Designing a nanobody against the PDZ domain of PDZ and LIM domain protein 3

The target is the PDZ domain of human PDZ and LIM domain protein 3, and the binder is a 118-residue nanobody.

Target sequence: MPQTVILPGPAPWGFRLSGGIDFNQPLVITRITPGSKAAAANLCPGDVILAIDGFGTESMTHADAQDRIKAAAHQLCLKIDRGE

Starting nanobody: QVQLQESGGGLVQPGGSLRLSCIASGRVSSVNIIGWFRQVPGKERTFVSGINWSGGKTYYVNSVKGRFTISRDRAKNTVYLQMNSLKPEDTAVYYCAAIDYSLLKVYWGQGTQVTVSS

Predicted complex (target, then binder):
């Protein structure tokens, strides 16, 4: 089931991701830093990131995704899906 | 609306092979990637492999490269995962997933159990 997750700014957000079109993989969260904003927002490893701040991730390189995440100031809005 | 049905799981010895199938139905033409995630009980679901539905480009995590091969048969709306050289670490429930980036949605199957043990 898709979910919208909002992390209050500022960075750091507390998650790592893998993938991007340049790696031939979907963008997926791989690690959540304990005690972080990501942990408090219930982001989980395995979450597929479908949009970052309203921008769809289909054509994003890994660096594009990282740059958009770094550019978020007052909040970071993620659209994710994990099937539950 | 896309529905996914997995099959082909089972019990196999280390070094053995299994072929998983995922039959997709509904509006499959709008789906970008169909692929596989796996989940060990008590752990989070992780990406394994995917294939671009229209263009056939394949995607693999490093731990399965060289052992798993993903393919598709568009006439049968089916994605296959050929799993060779299976290891006990590959034991998991395998879920078919279809990613639709235009609708910002992932469609998930019900899962098929793969068990690699002596």
């Amino acid at each position: 089931m898709p979910q919208t997750v909002i992390l209050p700014g500022p960075a750091p957000w507390g998650f790592r991701l893998s993938g991007g079109i340049d790696f031939n993989q979907p963008l997926v969260i791989t690690r959540i830093t304990p005690g972080s904003k990501a942990a408090a927002a219930n982001l989980c490893p395995g979450d597929v990131i479908l949009a970052i701040d309203g921008f769809g991730t289909e054509s994003m390189t890994h660096a594009d995704a990282q740059d958009r995440i770094k550019a978020a100031a007052h909040q970071l809005c993620l659209k994710i899906d994990r099937g539950e | 609306q896309v529905q996914l049905q997995e099959s082909g799981g089972g019990l196999v010895q280390p070094g053995g092979s299994l072929r998983l199938s995922c039959i997709a139905s509904g509006r499959v033409s709008s789906v970008n990637i169909i692929g596989w995630f796996r989940q060990v009980p008590g752990k989070e679901r992780t990406f394994v492999s995917g294939i671009n539905w229209s263009g056939g480009k394949t995607y693999y995590v490093n731990s399965v490269k060289g052992r798993f091969t993903i393919s598709r048969d568009r006439a049968k709306n089916t994605v296959y995962l050929q799993m060779n050289s299976l290891k006990p670490e590959d034991t998991a429930v395998y879920y078919c997933a279809a990613i639709d980036y235009s609708l910002l949605k992932v469609y998930w199957g019900q899962g098929t159990q793969v068990t690699v043990s002596s």

The site on the target includes a hydrophobic patch at Val48 and Leu50, the acidic Glu58 and Asp81, and a loop running from Asn24 to Pro26. All structures, and all judgments of whether binding rises, falls or holds, are computed rather than measured. Numbering is sequential along each chain, without an antibody scheme. Each design mutates the parent sequence, meaning the best nanobody so far.

Q: The binder's Ile99 rests on target Pro26, and its Leu104 on target Leu50, Ala51 and Lys79. How does predicted affinity change with I99F and L104Y?

A: It falls, and the parent sequence stays. No reliable pose emerges. The aromatic rings may be too bulky for these CDR3 positions, but neither mutation is tested alone.

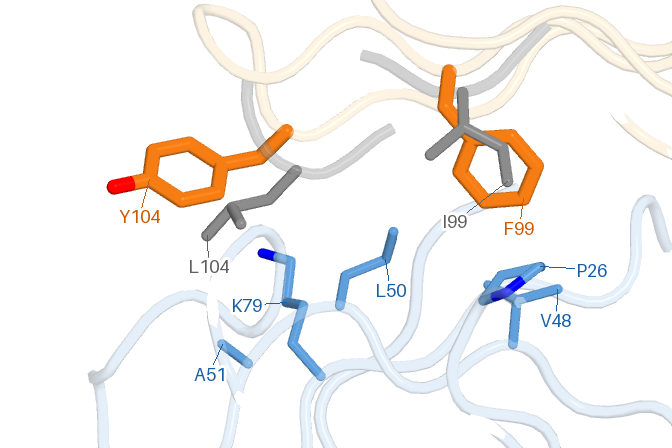
I99F and L104Y laid onto the parent's pose near target Pro26 and Leu50, with old side chains gray, new ones orange and target residues blue. These views use one predicted model apiece and draw its polar contacts as dashes; the text counts only contacts that most of the models share.

Q: Tyr59, in CDR2, lies against target Asn24, Gln25 and Pro26. Does Y59S make the binder stick better?

A: Yes, predicted binding improves greatly, and Y59S is carried forward. Ser59 touches target Asn24 and hydrogen-bonds to its backbone, while the binder's Thr58 gains a backbone hydrogen bond to the same residue. A smaller side chain probably lets CDR2 settle closer to the loop.

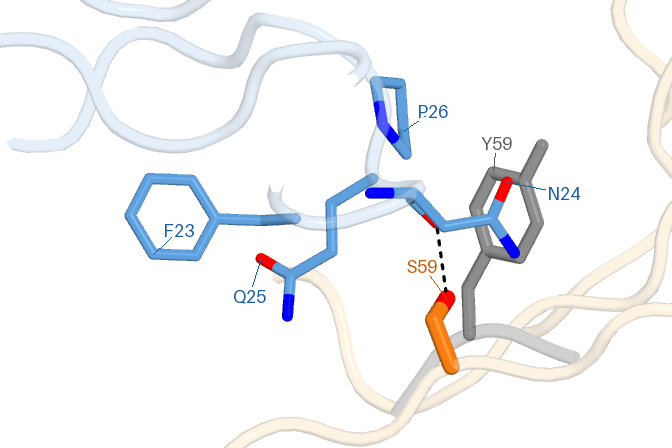
Y59S beside target Phe23, Asn24, Gln25 and Pro26.

Q: The binder's Ser59 now bonds to target Asn24, and its Lys105 touches target Pro2. Is S59G with K105R bad news for binding?

A: No, predicted binding rises, and both mutations join the parent sequence. Gly59 only grazes target Phe23 and Asn24, Arg105 still meets target Pro2, and the binder's Arg45 loses its hydrogen bond to the backbone of target Arg82. These contacts do not explain the gain, which belongs to the pair.

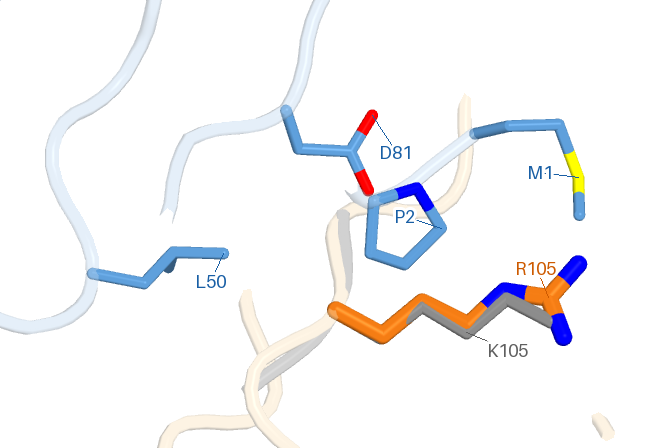
K105R near target Met1, Pro2, Leu50 and Asp81.

Q: The binder's Leu104 sits against target Leu50 and Lys79. Up, down or flat: where does L104P take binding?

A: Roughly flat in the prediction, so leucine stays. Pro104 keeps the same partners, suggesting that a compact nonpolar side chain is enough here.

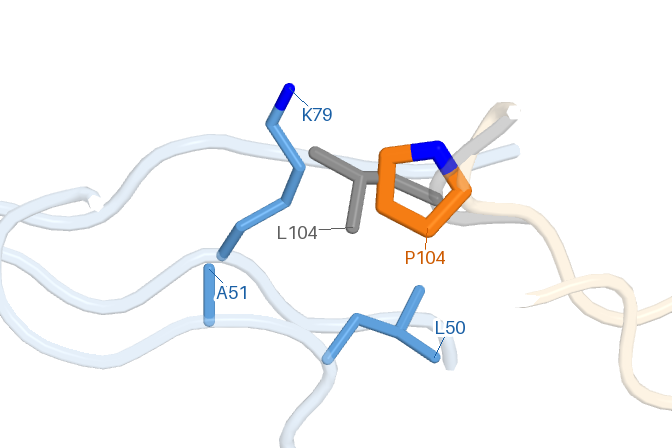
L104P beside target Leu50, Ala51 and Lys79.

Q: The binder's Gly59 just brushes target Phe23 and Asn24. Does G59Q reduce affinity?

A: Yes, predicted affinity drops sharply, and glycine stays. Gln59 does contact target Asn24, but its bulk probably hinders the close approach of CDR2.

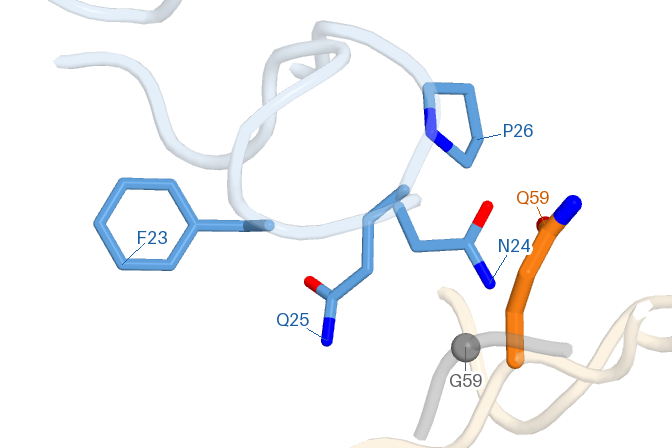
G59Q beside the target stretch from Phe23 to Pro26.

Q: Val106, in CDR3, nestles against target Val48, Leu50 and Asp81, with a backbone hydrogen bond to the aspartate. What does V106I do to predicted affinity?

A: It lowers it, and valine stays. Ile106 keeps those contacts, but in the binder's framework Phe37 loses target Val28 and Trp108 loses target Val48. The extra carbon may wedge the neighbouring surfaces apart.

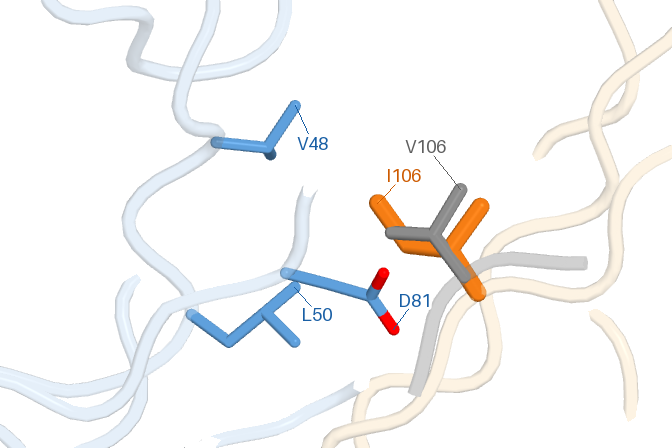
V106I with target Val48, Leu50 and Asp81.

Q: The binder's Gly59 skims target Phe23 and Asn24, while its Tyr101 lies on target Leu50 and Glu58. Would you expect G59S with Y101F to bind better?

A: No, predicted binding is much worse, and neither mutation is kept. Ser59 regains its hydrogen bond to target Asn24, the binder's Lys57 adds a backbone bond there, and Phe101 keeps the tyrosine's partners. The contacts leave the loss unexplained; the added serine side chain, the missing tyrosine hydroxyl or both could be responsible.

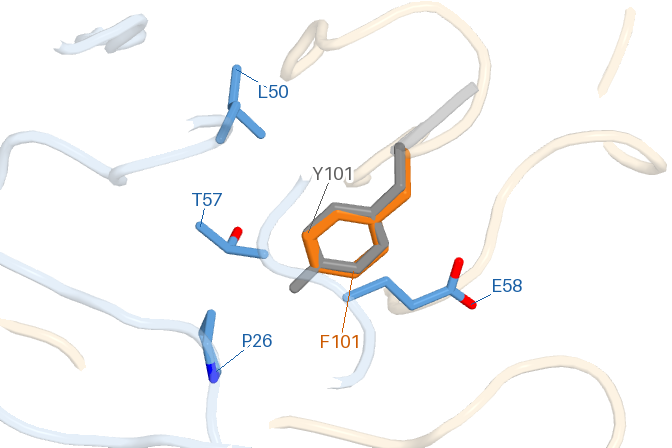
Y101F among target Pro26, Leu50, Thr57 and Glu58.

Q: Asn32, in CDR1, hydrogen-bonds to target Glu58, and the binder's Arg105 touches target Pro2. Do N32R and R105Y spell trouble?

A: Yes, predicted binding suffers badly, and the parent sequence stands. The nanobody cannot be placed with confidence. Arginine would complement the glutamate's charge but may be too long for the space, and the tyrosine could also contribute.

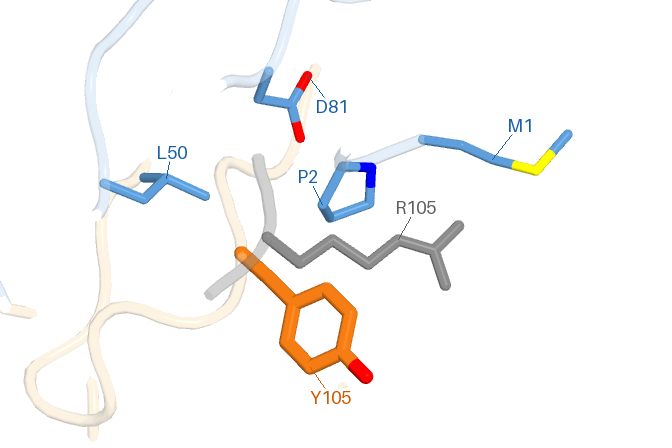
R105Y near target Met1, Pro2, Leu50 and Asp81.

Q: The binder's Val106 contacts target Val48, Leu50 and Asp81. Is binding up, down or flat with V106N?

A: Far down, by prediction, with no dependable pose, so valine remains. Asparagine is similar in size but polar, and burying its amide against a hydrophobic patch is probably costly.

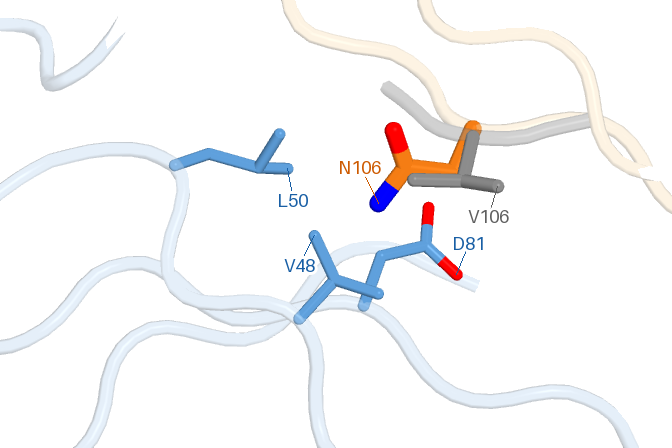
V106N laid onto the parent's pose, with target Val48, Leu50 and Asp81.

Q: The binder's Ser54 has no steady contact with the target, and its Arg105 meets target Pro2. Do S54K and R105K reduce affinity?

A: No, predicted affinity is about the same, and the parent sequence is retained. Lys54 finds no lasting partner, and Lys105 still touches target Pro2. Either basic residue seems acceptable at 105, which hints that glycine matters more in the earlier S59G and K105R pair, although neither design isolates it.

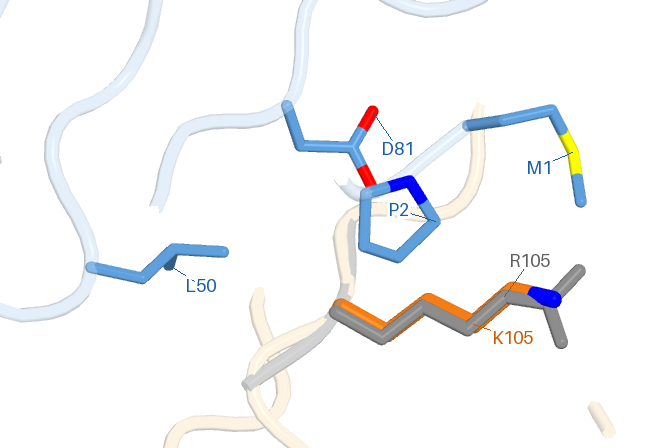
R105K near target Met1, Pro2, Leu50 and Asp81.

Q: The binder's Tyr101 spans target Leu50 and Glu58. How does predicted affinity respond to Y101R?

A: It falls steeply, and tyrosine stays. No trustworthy pose is found. A positive charge near the glutamate apparently cannot replace an aromatic ring that also covers the leucine.

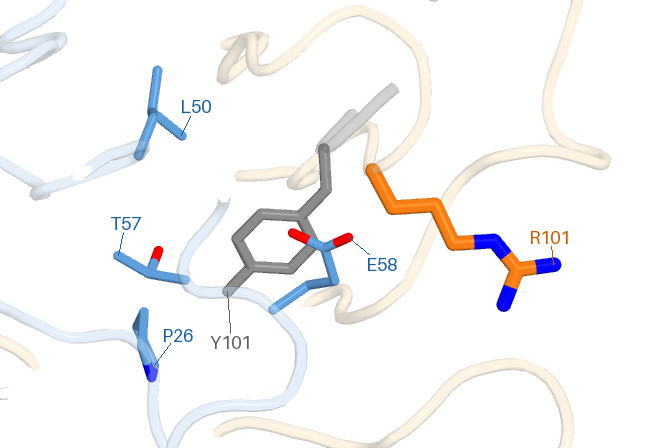
Y101R among target Pro26, Leu50, Thr57 and Glu58.

Q: The binder's Gly59 makes only glancing contact with target Phe23 and Asn24. Does G59Y, which restores the starting residue, tighten binding?

A: No, predicted binding is far weaker, and glycine is kept. Tyr59 scarcely reaches target Gln25. As with glutamine, the likely problem is too little room for a large side chain when CDR2 sits close.

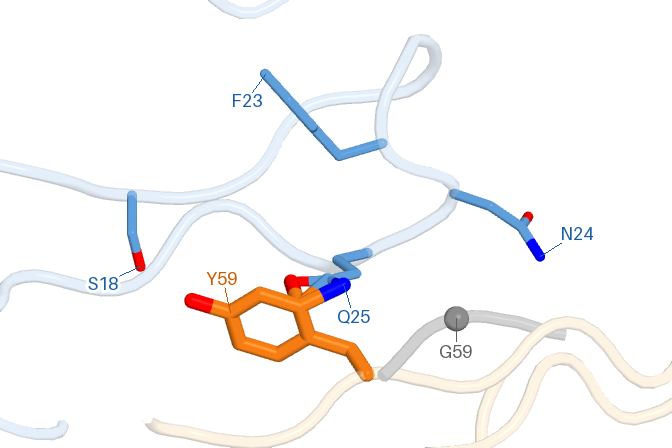
G59Y near target Ser18, Phe23, Asn24 and Gln25.

Q: The binder's Asn32 forms a hydrogen bond with target Glu58. Is N32I bad news?

A: Yes, modelled binding suffers greatly, so asparagine stays. Ile32 touches target Glu58 without the hydrogen bond, and the binder's Trp108 loses target Val48. Leaving a carboxylate against a greasy side chain is a plausible cause.

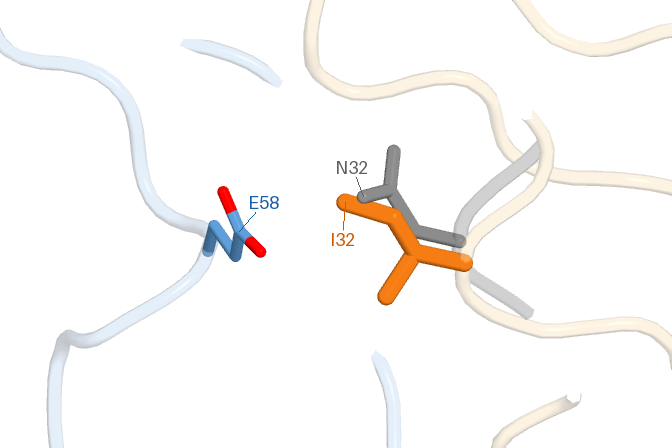
N32I beside target Glu58.

Q: The binder's Leu104 rests on target Leu50 and Lys79, and its Arg105 on target Pro2. Up, down or flat for L104F with R105K?

A: Down in the prediction, and neither is adopted. Phe104 adds target Ala51 to its partners and Lys105 keeps target Pro2, but the binder's Trp108 loses target Val48. Since R105K appears tolerated alongside S54K, the ring's bulk is the likelier cause, though it is not tested alone.

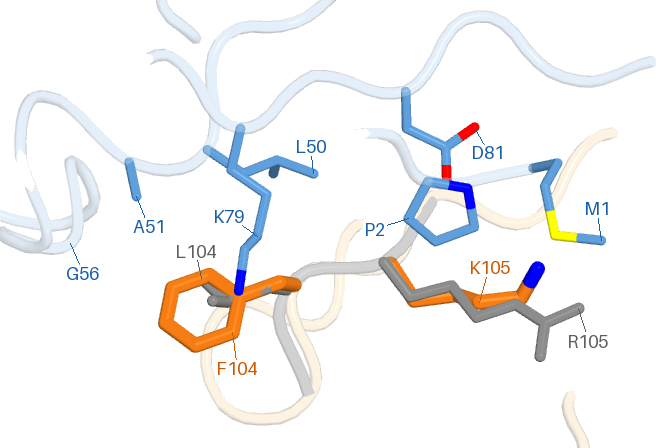
L104F and R105K near target Pro2, Leu50, Ala51 and Lys79.

Q: The binder's Tyr101 covers target Leu50 and Glu58, while its Val106 sits on the hydrophobic patch and bonds through its backbone to target Asp81. Do Y101R and V106P reduce affinity?

A: Yes, predicted affinity drops greatly, no convincing pose remains, and the parent sequence stands. Proline has no backbone NH to donate to the aspartate. However, Y101R alone already causes a large predicted loss, so the proline's share is unknown.

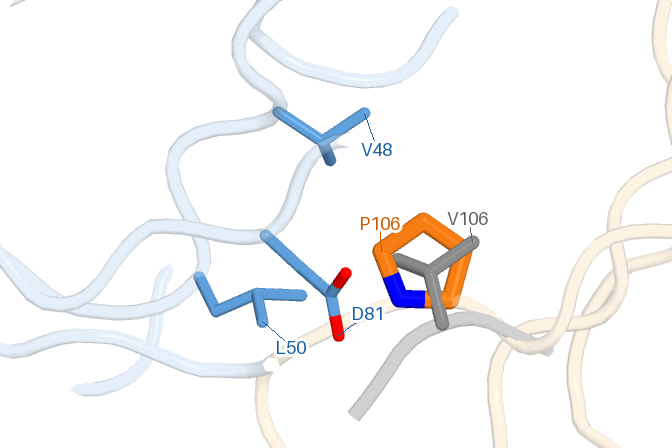
V106P laid onto the parent's pose, with target Val48, Leu50 and Asp81.

Q: The binder's Asn32 bonds to target Glu58, and its Ile99 leans on target Pro26. What happens to predicted affinity with N32G and I99Y?

A: It falls a long way, and both mutations are dropped. The pose is uncertain. Glycine removes the hydrogen-bonding side chain and tyrosine may crowd the proline, but their effects cannot be separated.

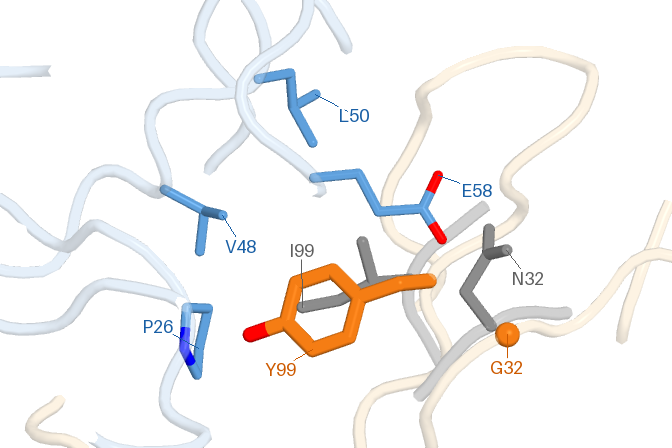
N32G and I99Y laid onto the parent's pose, with target Pro26, Val48, Leu50 and Glu58.

The best design overall is the third, which differs from the start by Y59G and K105R. It is predicted to bind far better than the starting nanobody, and its interface is modelled with confidence.

Final sequence: QVQLQESGGGLVQPGGSLRLSCIASGRVSSVNIIGWFRQVPGKERTFVSGINWSGGKTGYVNSVKGRFTISRDRAKNTVYLQMNSLKPEDTAVYYCAAIDYSLLRVYWGQGTQVTVSS

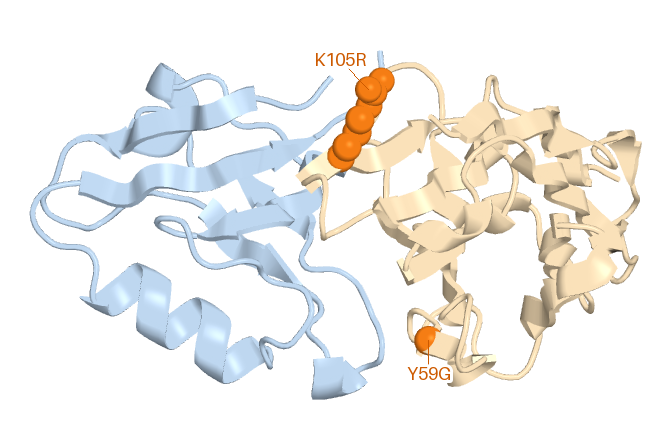
The final complex, with the target pale blue, the binder pale orange and the side chains that differ from the start as orange spheres.

What does this target want from a binder? The predictions favor a close nonpolar fit over target Val48 and Leu50, supplied by the binder's Tyr101, Leu104 and Val106 with framework Phe37 and Trp108. Valine is preferred at 106 over both isoleucine and asparagine, and tyrosine at 101 over arginine. Position 104 accepts leucine or proline, and 105 appears to accept lysine or arginine.

Around that patch, the predictions favor hydrogen bonds from the binder's Asn32 to target Glu58, and from its Trp108 and Val106 backbone to target Asp81. Facing the target's Asn24 to Pro26 loop, they favor a very small residue at binder position 59, with Ile99 retained nearby. They argue against large side chains at 59, a nonpolar replacement at 32, and relying on arginine simply because a glutamate is close. Aromatic rings at 99 and 104 also look unfavorable, although that evidence comes only from paired mutations.